Designing a minibinder against a Sel1 repeat-containing protein

Target, a Sel1 repeat-containing protein: MADMEEKIQYMLDLCEQGDPDACALMGKELFFGWNLKQDLDKAFRYLTVAAECGHDLSQFLLGSMYGSGRGTEKNPELAYKWFLAAAEQGIAEAMYNVACYLMGKGGEEDRALAKEWLVKSANAGYDSAYDMLSDLDD

Starting binder: MFRELREGINLNTPKAKKVRKKMKKAYKKQLRERVEAYGGDEDLVEEMIEESDQIIDLLVEDELIFLEILS

Structure prediction before any mutation:
Amino acid sequence: MADMEEKIQYMLDLCEQGDPDACALMGKELFFGWNLKQDLDKAFRYLTVAAECGHDLSQFLLGSMYGSGRGTEKNPELAYKWFLAAAEQGIAEAMYNVACYLMGKGGEEDRALAKEWLVKSANAGYDSAYDMLSDLDD
Amino acid sequence: MFRELREGINLNTPKAKKVRKKMKKAYKKQLRERVEAYGGDEDLVEEMIEESDQIIDLLVEDELIFLEILS
């Protein structure tokens, strides 16, 4: 109990030092508030460090934070940036989110690229991508 | 240390299955908050959570590492 609190503080200290593995783990904990009290300001800071170092779940969560304005000002362009990074690492829901963003832009090249991402998302098992591909082929 | 812990993660143990149930519940709560902010309803939340196994598995891996560090 006291030992667990000391280990948690050690991990938070690593986060303040910029350790990307600690930032990924503690950023997630602070984002969800399951084992620790939720702290979206710290979650944003720590998940940003982890995402910049290539951590796929952290890239996805950071994209979600920008897209919804949780822990940071809402920014769809940065949400797209981070969802794209996660999608390039194989996160199927991020591929779907990238496609949705591109569809919303409305350009012919954007729609073609969105379709490519939907195929990848569907092949990775994200079933909503099948539905959207079917609609596009009508 | 983190790399070695991650290499030892087994998602098919009874412990991992318990963590998975908790992580799915936690993710569903966050998903509900996002969907409600978007103007969606509980039916959409239920649909999306059933498509979220990949994210939930990533959450479980990181949670198992976190719990091992605390052990």

All structures and binding outcomes here are computed, and none is measured.

Round 1. Problem: How does M48→R + E51→D, in the binder's third helix, affect the starting design? Solution: The pair is predicted to stabilize the complex and gives the current lead. M48 only grazes target E93, whereas arginine forms a salt bridge with it, lies against Y96 and hydrogen-bonds to N97 and Y126. The shorter D51 keeps a hydrogen bond to target S128 and adds one to its backbone, despite nearing the acidic D127. The arginine's network is the likelier cause, though neither substitution is tested alone.

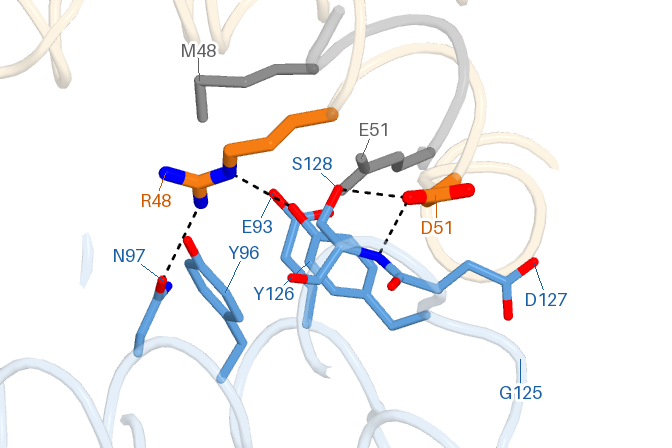
M48→R + E51→D near target E93, Y96, N97, Y126 and S128, with old side chains gray, new ones orange and target residues blue. Dashes in these pictures mark polar contacts in a single prediction; the discussion ignores those that don't recur across predictions.

Round 2. Problem: What follows from Q30→Y + L31→H + Y38→H in the second helix? Solution: The set is computed to be unfavorable and is dropped. Y30 extends from target F31 to F32, S64 and R70, while position 31 still only brushes E93. H38 loses the tyrosine's hydrogen bond to the backbone of target G67, and binder R34 leaves target S64. These losses may outweigh the larger footprint at 30.

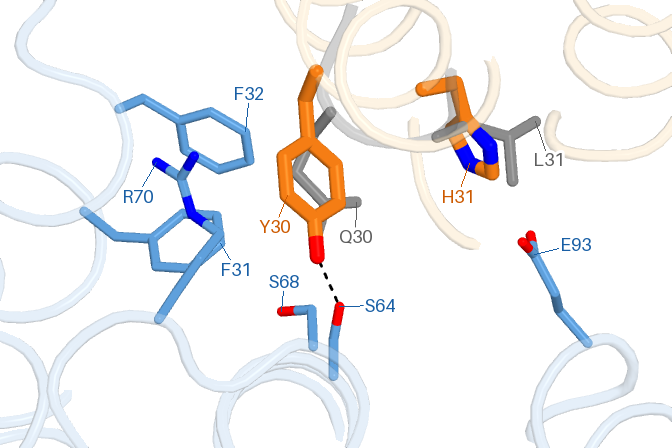
Q30→Y + L31→H near target F31, F32, S64, R70 and E93.

Round 3. Problem: How does the binder fare with K22→R + L70→Y, in the second and third helices? Solution: It is predicted to bind much more weakly, so the current lead stays. Arginine rests on target W34 as lysine does. L70 nestles against target M4, K7 and I8, but tyrosine leaves M4 and I8 and shifts toward M11. A rigid ring may fit this nonpolar patch poorly, although the arginine could share the blame.

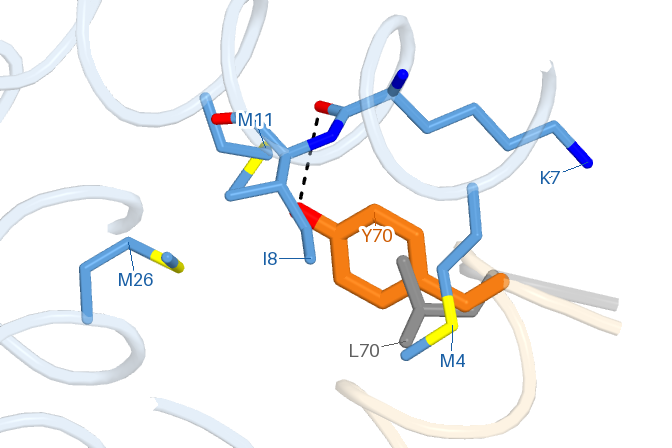
L70→Y among target M4, K7, I8, M11 and M26.

Round 4. Problem: What does L59→M + E63→S do in the third helix? Solution: The variant is level by the score and is not kept. Methionine covers target K28, F32 and L57 just as leucine does. Serine trades a salt bridge with target K28 for hydrogen bonds to K28 and E29, losing N35 but removing an acid from beside E29. Gains and losses plausibly cancel.

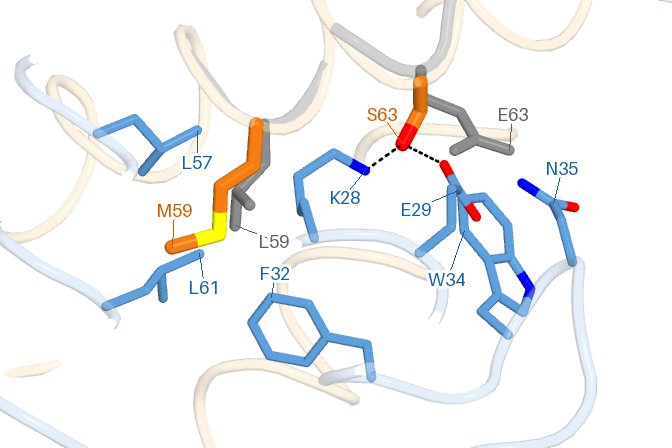
L59→M + E63→S near target K28, E29, F32, N35 and L57.

Round 5. Problem: What is the effect of L59→E + D62→E in the same helix? Solution: The pair is expected to hurt and is discarded. E62 adds contact with target L57 and a hydrogen bond to H55. E59 loses target K28 and sets a carboxylate against F32 and L57, where shedding water is probably costly.

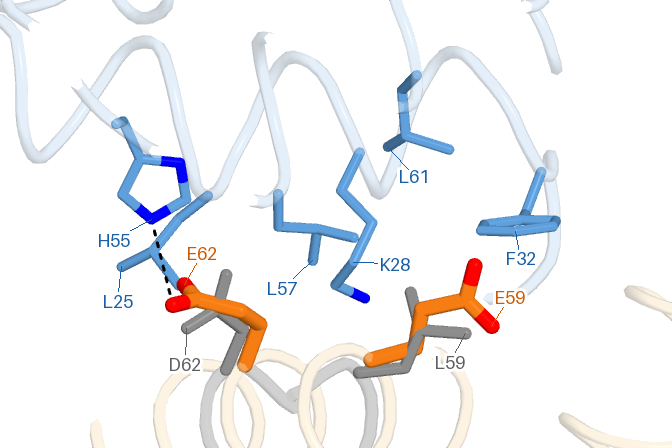
L59→E + D62→E near target L25, K28, F32, H55 and L57.

Round 6. Problem: How does F2→D + Y38→P + E63→Q, one substitution per helix, compare with the current lead? Solution: It is inferior by the score and is set aside. D2 gives up the phenylalanine's grip on the target, and P38 loses target G67 while possibly distorting its own helix. Q63 hydrogen-bonds to target K28 and E29, as serine does in round 4, so the lost aromatic rings are the stronger suspects.

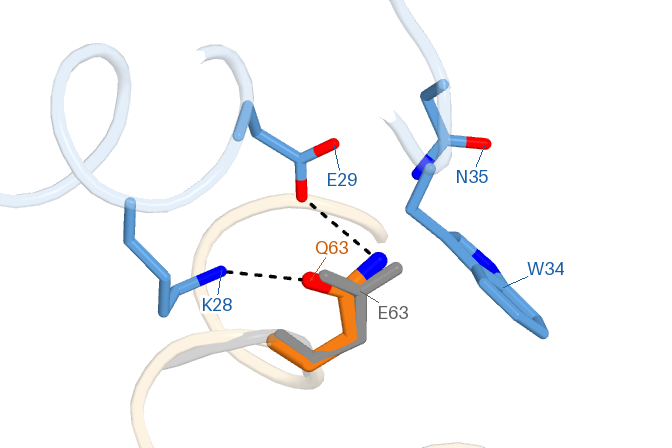
E63→Q beside target K28, E29, W34 and N35.

Round 7. Problem: What happens with A26→L + R34→E in the second helix? Solution: The design is predicted to bind more tightly and becomes the current lead. Alanine scarcely reaches target F32, whereas leucine meets both F32 and W34, likely burying more nonpolar surface. E34 keeps the hydrogen bond to target S64 but forfeits the salt bridge with E93, perhaps affordable because binder R48 supplies one. Binder Q30 and E33 also engage target R70.

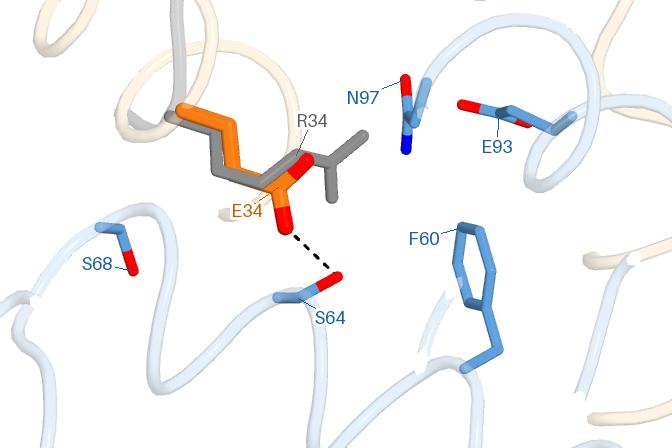
R34→E near target F60, S64, S68, E93 and N97.

Round 8. Problem: What comes of E34→G + E47→H, in the second and third helices? Solution: The combination is predicted to destabilize the complex and is left behind. H47 replaces a like-charge approach to target D131 with a hydrogen bond. Glycine, however, loses target S64, and binder E33 slips off target R70. Those losses, with glycine's tendency to loosen helices, may dominate.

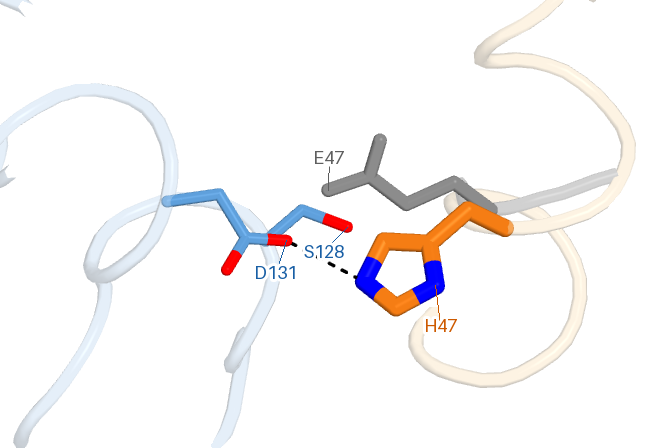
E47→H beside target S128 and D131.

Round 9. Problem: How does K22→V + D62→N + I69→K, spanning those two helices, perform? Solution: It is computed to be favorable and takes over as the current lead. Valine keeps the contact with target W34. Neutral N62 hydrogen-bonds to target K28 and the backbone of A24, and also reaches L57. K69 touches target L25 as well as M11, presumably through its hydrocarbon stem, while binder F2 shifts toward target P20, C53 and G54. The credit cannot be divided among the substitutions.

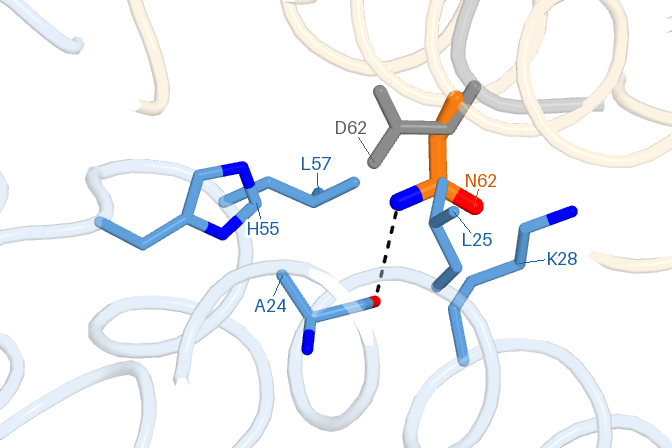
D62→N among target A24, L25, K28, H55 and L57.

Round 10. Problem: What does M1→S + R3→K change at the binder's N-terminus? Solution: No clear difference is predicted, and the current lead stands. Serine loses most of methionine's contact with target P20 and D21, and neither side chain at 3 engages the target steadily. These positions seem to contribute little.

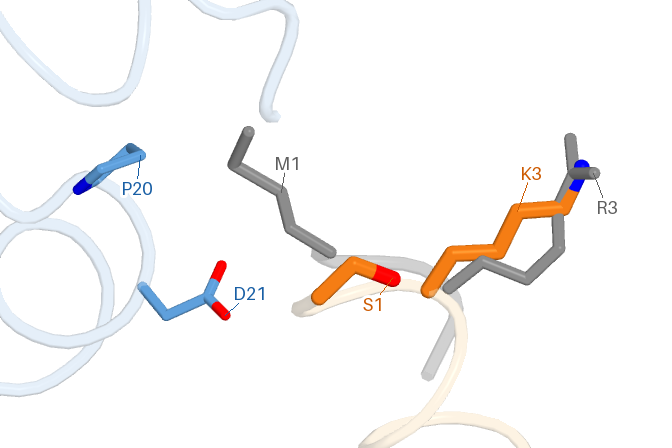
M1→S + R3→K near target P20 and D21.

Round 11. Problem: What results from F2→L + D51→A, in the first and third helices? Solution: Predicted binding is about the same, and neither is adopted. Leucine covers a different patch, target D21, L25 and H55, but remains in contact. Alanine loses the hydrogen bonds to target S128 and also the charge next to D127, which may be an even exchange.

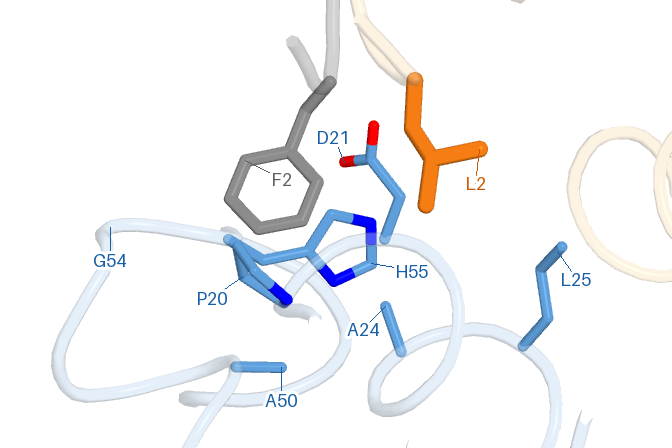
F2→L near target P20, D21, A24, L25 and H55.

Round 12. Problem: How is the complex affected by Q30→V + K69→P, in the second and third helices? Solution: The pair is computed to be unfavorable, leaving the current lead in place. Valine adds target F32 to the F31 contact but cannot hydrogen-bond to R70. Proline abandons target M11 and L25 and may disrupt the end of its helix, while binder N62 loses its bond to target K28. Either substitution could be responsible.

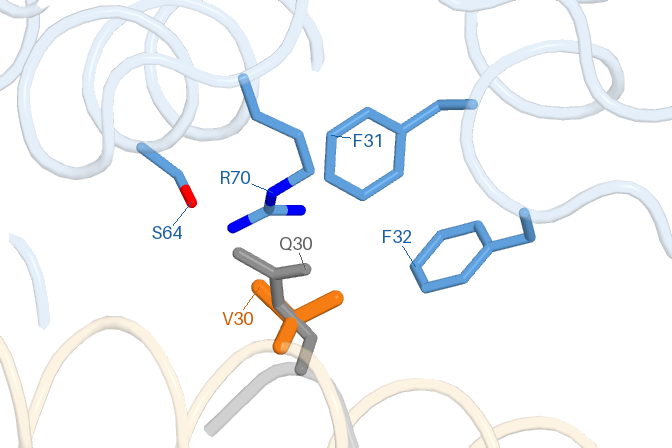
Q30→V near target F31, F32, S64 and R70.

Round 13. Problem: What is the consequence of R48→E + E63→I in the third helix? Solution: The pair is predicted to destabilize the complex severely and is rejected. The variant has no reliable modelled placement, so its contacts are unknown. In the current lead, binder R48 pairs with target E93 and binder E63 with target K28. An acid at 48 would probably repel E93, and isoleucine offers K28 no polar partner.

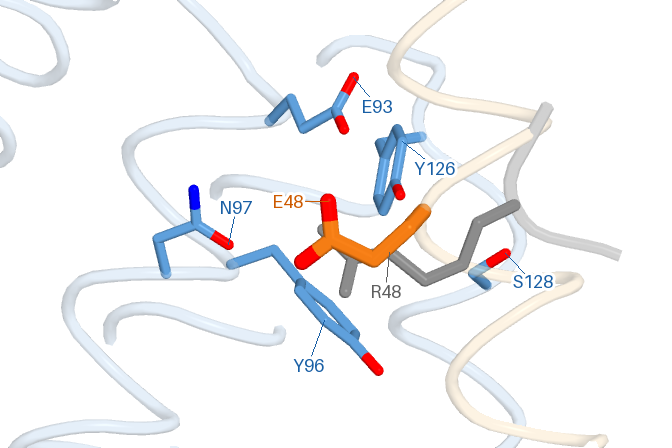
R48→E, with the variant laid onto the earlier design's pose, near target E93, Y96, N97 and Y126.

Round 14. Problem: Where does M1→S + N62→E, at the N-terminus and in the third helix, leave the design? Solution: It is roughly tied by the score and is not carried forward. S1 makes no lasting target contact. E62 swaps hydrogen bonds to target A24 and K28 for one to H55 and approaches the acidic D56, which binder R3 now pairs with, perhaps compensating. Glutamate's apparent tolerance here points toward position 59 as the trouble in round 5.

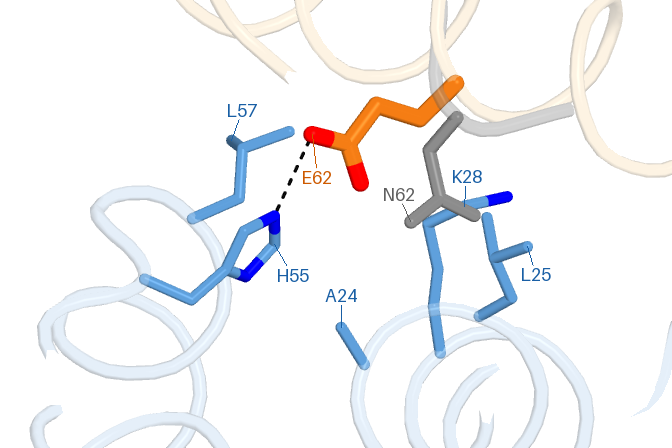
N62→E among target A24, L25, K28, H55 and L57.

Round 15. Problem: What does I55→V + L70→R do to the third helix's fit? Solution: The computed effect is negligible, so the current lead is retained. Valine keeps target F60 but loses I91. The new arginine drops a backbone hydrogen bond to target K7 yet still lies along M4 and I8. Unlike tyrosine in round 3, its flexible chain preserves that packing, which may explain the tolerance.

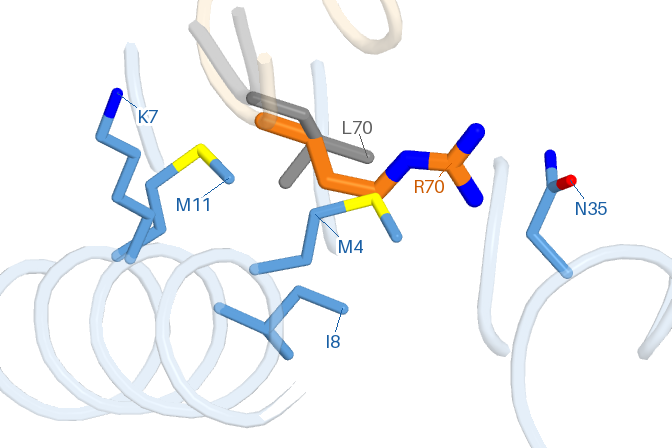
L70→R near target M4, K7, I8, M11 and N35.

Round 16. Problem: How does L26→I + L59→D, in the second and third helices, turn out? Solution: It is expected to hurt, and both leucines stay. Isoleucine maintains contact with target F32 and W34. D59 gains a salt bridge with target K28 but leaves F32 and L57, and binder N62 loses its bond to K28. Together with rounds 4 and 5, this suggests that nonpolar packing at 59 is worth more than a charge pair.

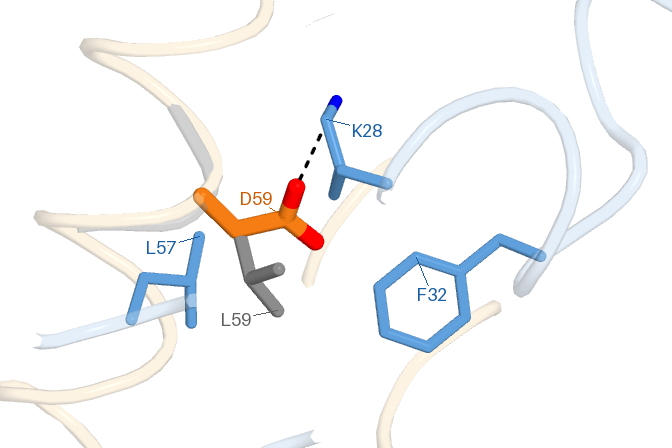
L59→D beside target K28, F32 and L57.

Round 17. Problem: What follows from M1→N + F2→L + L44→Q, at the N-terminus and in the first and third helices? Solution: Predicted binding hardly moves, and the set is not taken up. N1 only skims target D21, L2 again settles on D21 and L25, and position 44 has no stable target contact either way. As in round 11, leucine appears an adequate stand-in for phenylalanine.

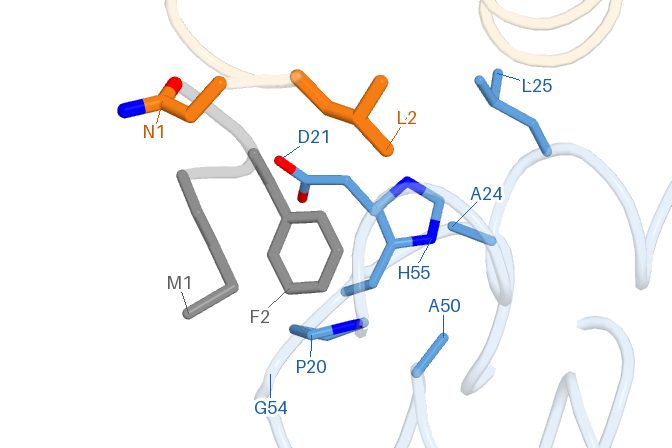
M1→N + F2→L near target P20, D21, A24 and L25.

Round 18. Problem: How does the binder respond to D51→R + N62→Y in the third helix + S71→D at the C-terminus? Solution: It is predicted to bind more weakly, and the current lead holds. R51 gains a salt bridge with target D131 but loses the bond to the S128 backbone. Y62 trades hydrogen bonds to target A24 and K28 for H55 and D56, while D71 keeps the backbone bond to K7. Binder Q54 and I55 both leave target I91, so the bulkier residues may displace the helix, though the contacts do not settle the cause.

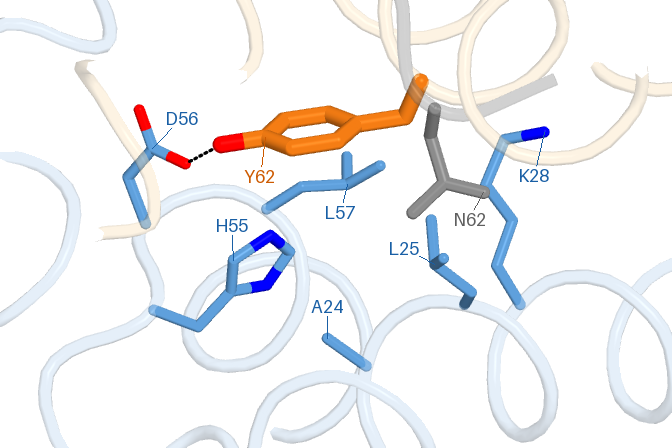
N62→Y among target A24, K28, H55, D56 and L57.

The best design comes from round 9 and is predicted to bind far more tightly than the start, with a confidently modelled interface. It carries K22→V + A26→L + R34→E + M48→R + E51→D + D62→N + I69→K.

Final binder: MFRELREGINLNTPKAKKVRKVMKKLYKKQLREEVEAYGGDEDLVEERIEDSDQIIDLLVENELIFLEKLS

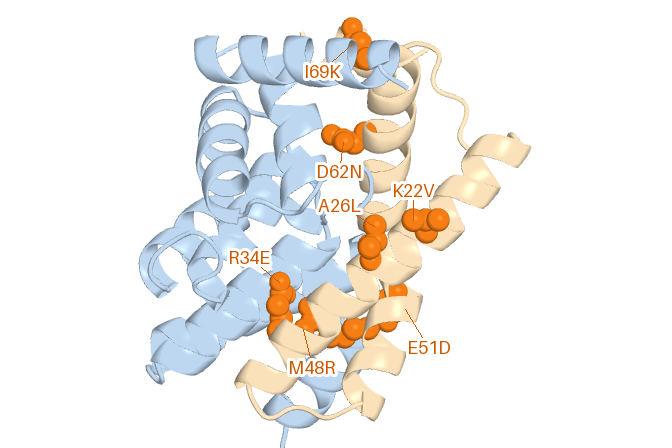
The final complex, with the target pale blue, the binder pale orange and side chains that differ from the start as orange spheres.

The predictions favor a binder whose third helix carries most of the interface, supported by the other two. Because substitutions come in groups, each preference is an inference. Nonpolar side chains suit binder position 59 (leucine or methionine against target F32 and L57), 26 (leucine against F32 and W34) and 2 (phenylalanine or leucine). Position 70 suits leucine or a flexible chain that can cover target M4 and I8.

Among polar sites, the predictions favor arginine at binder position 48 facing target E93, a small residue at 51, and hydrogen-bonding partners at 30 for target R70, at 34 for S64 and at 63 for K28. Position 62 takes asparagine or glutamate, while 1 and 3 appear permissive. They disfavor acids at 2, 48 and 59, aromatic bulk at 30, 62 and 70, replacing the tyrosine at 38, and glycine or proline within the contacting helices.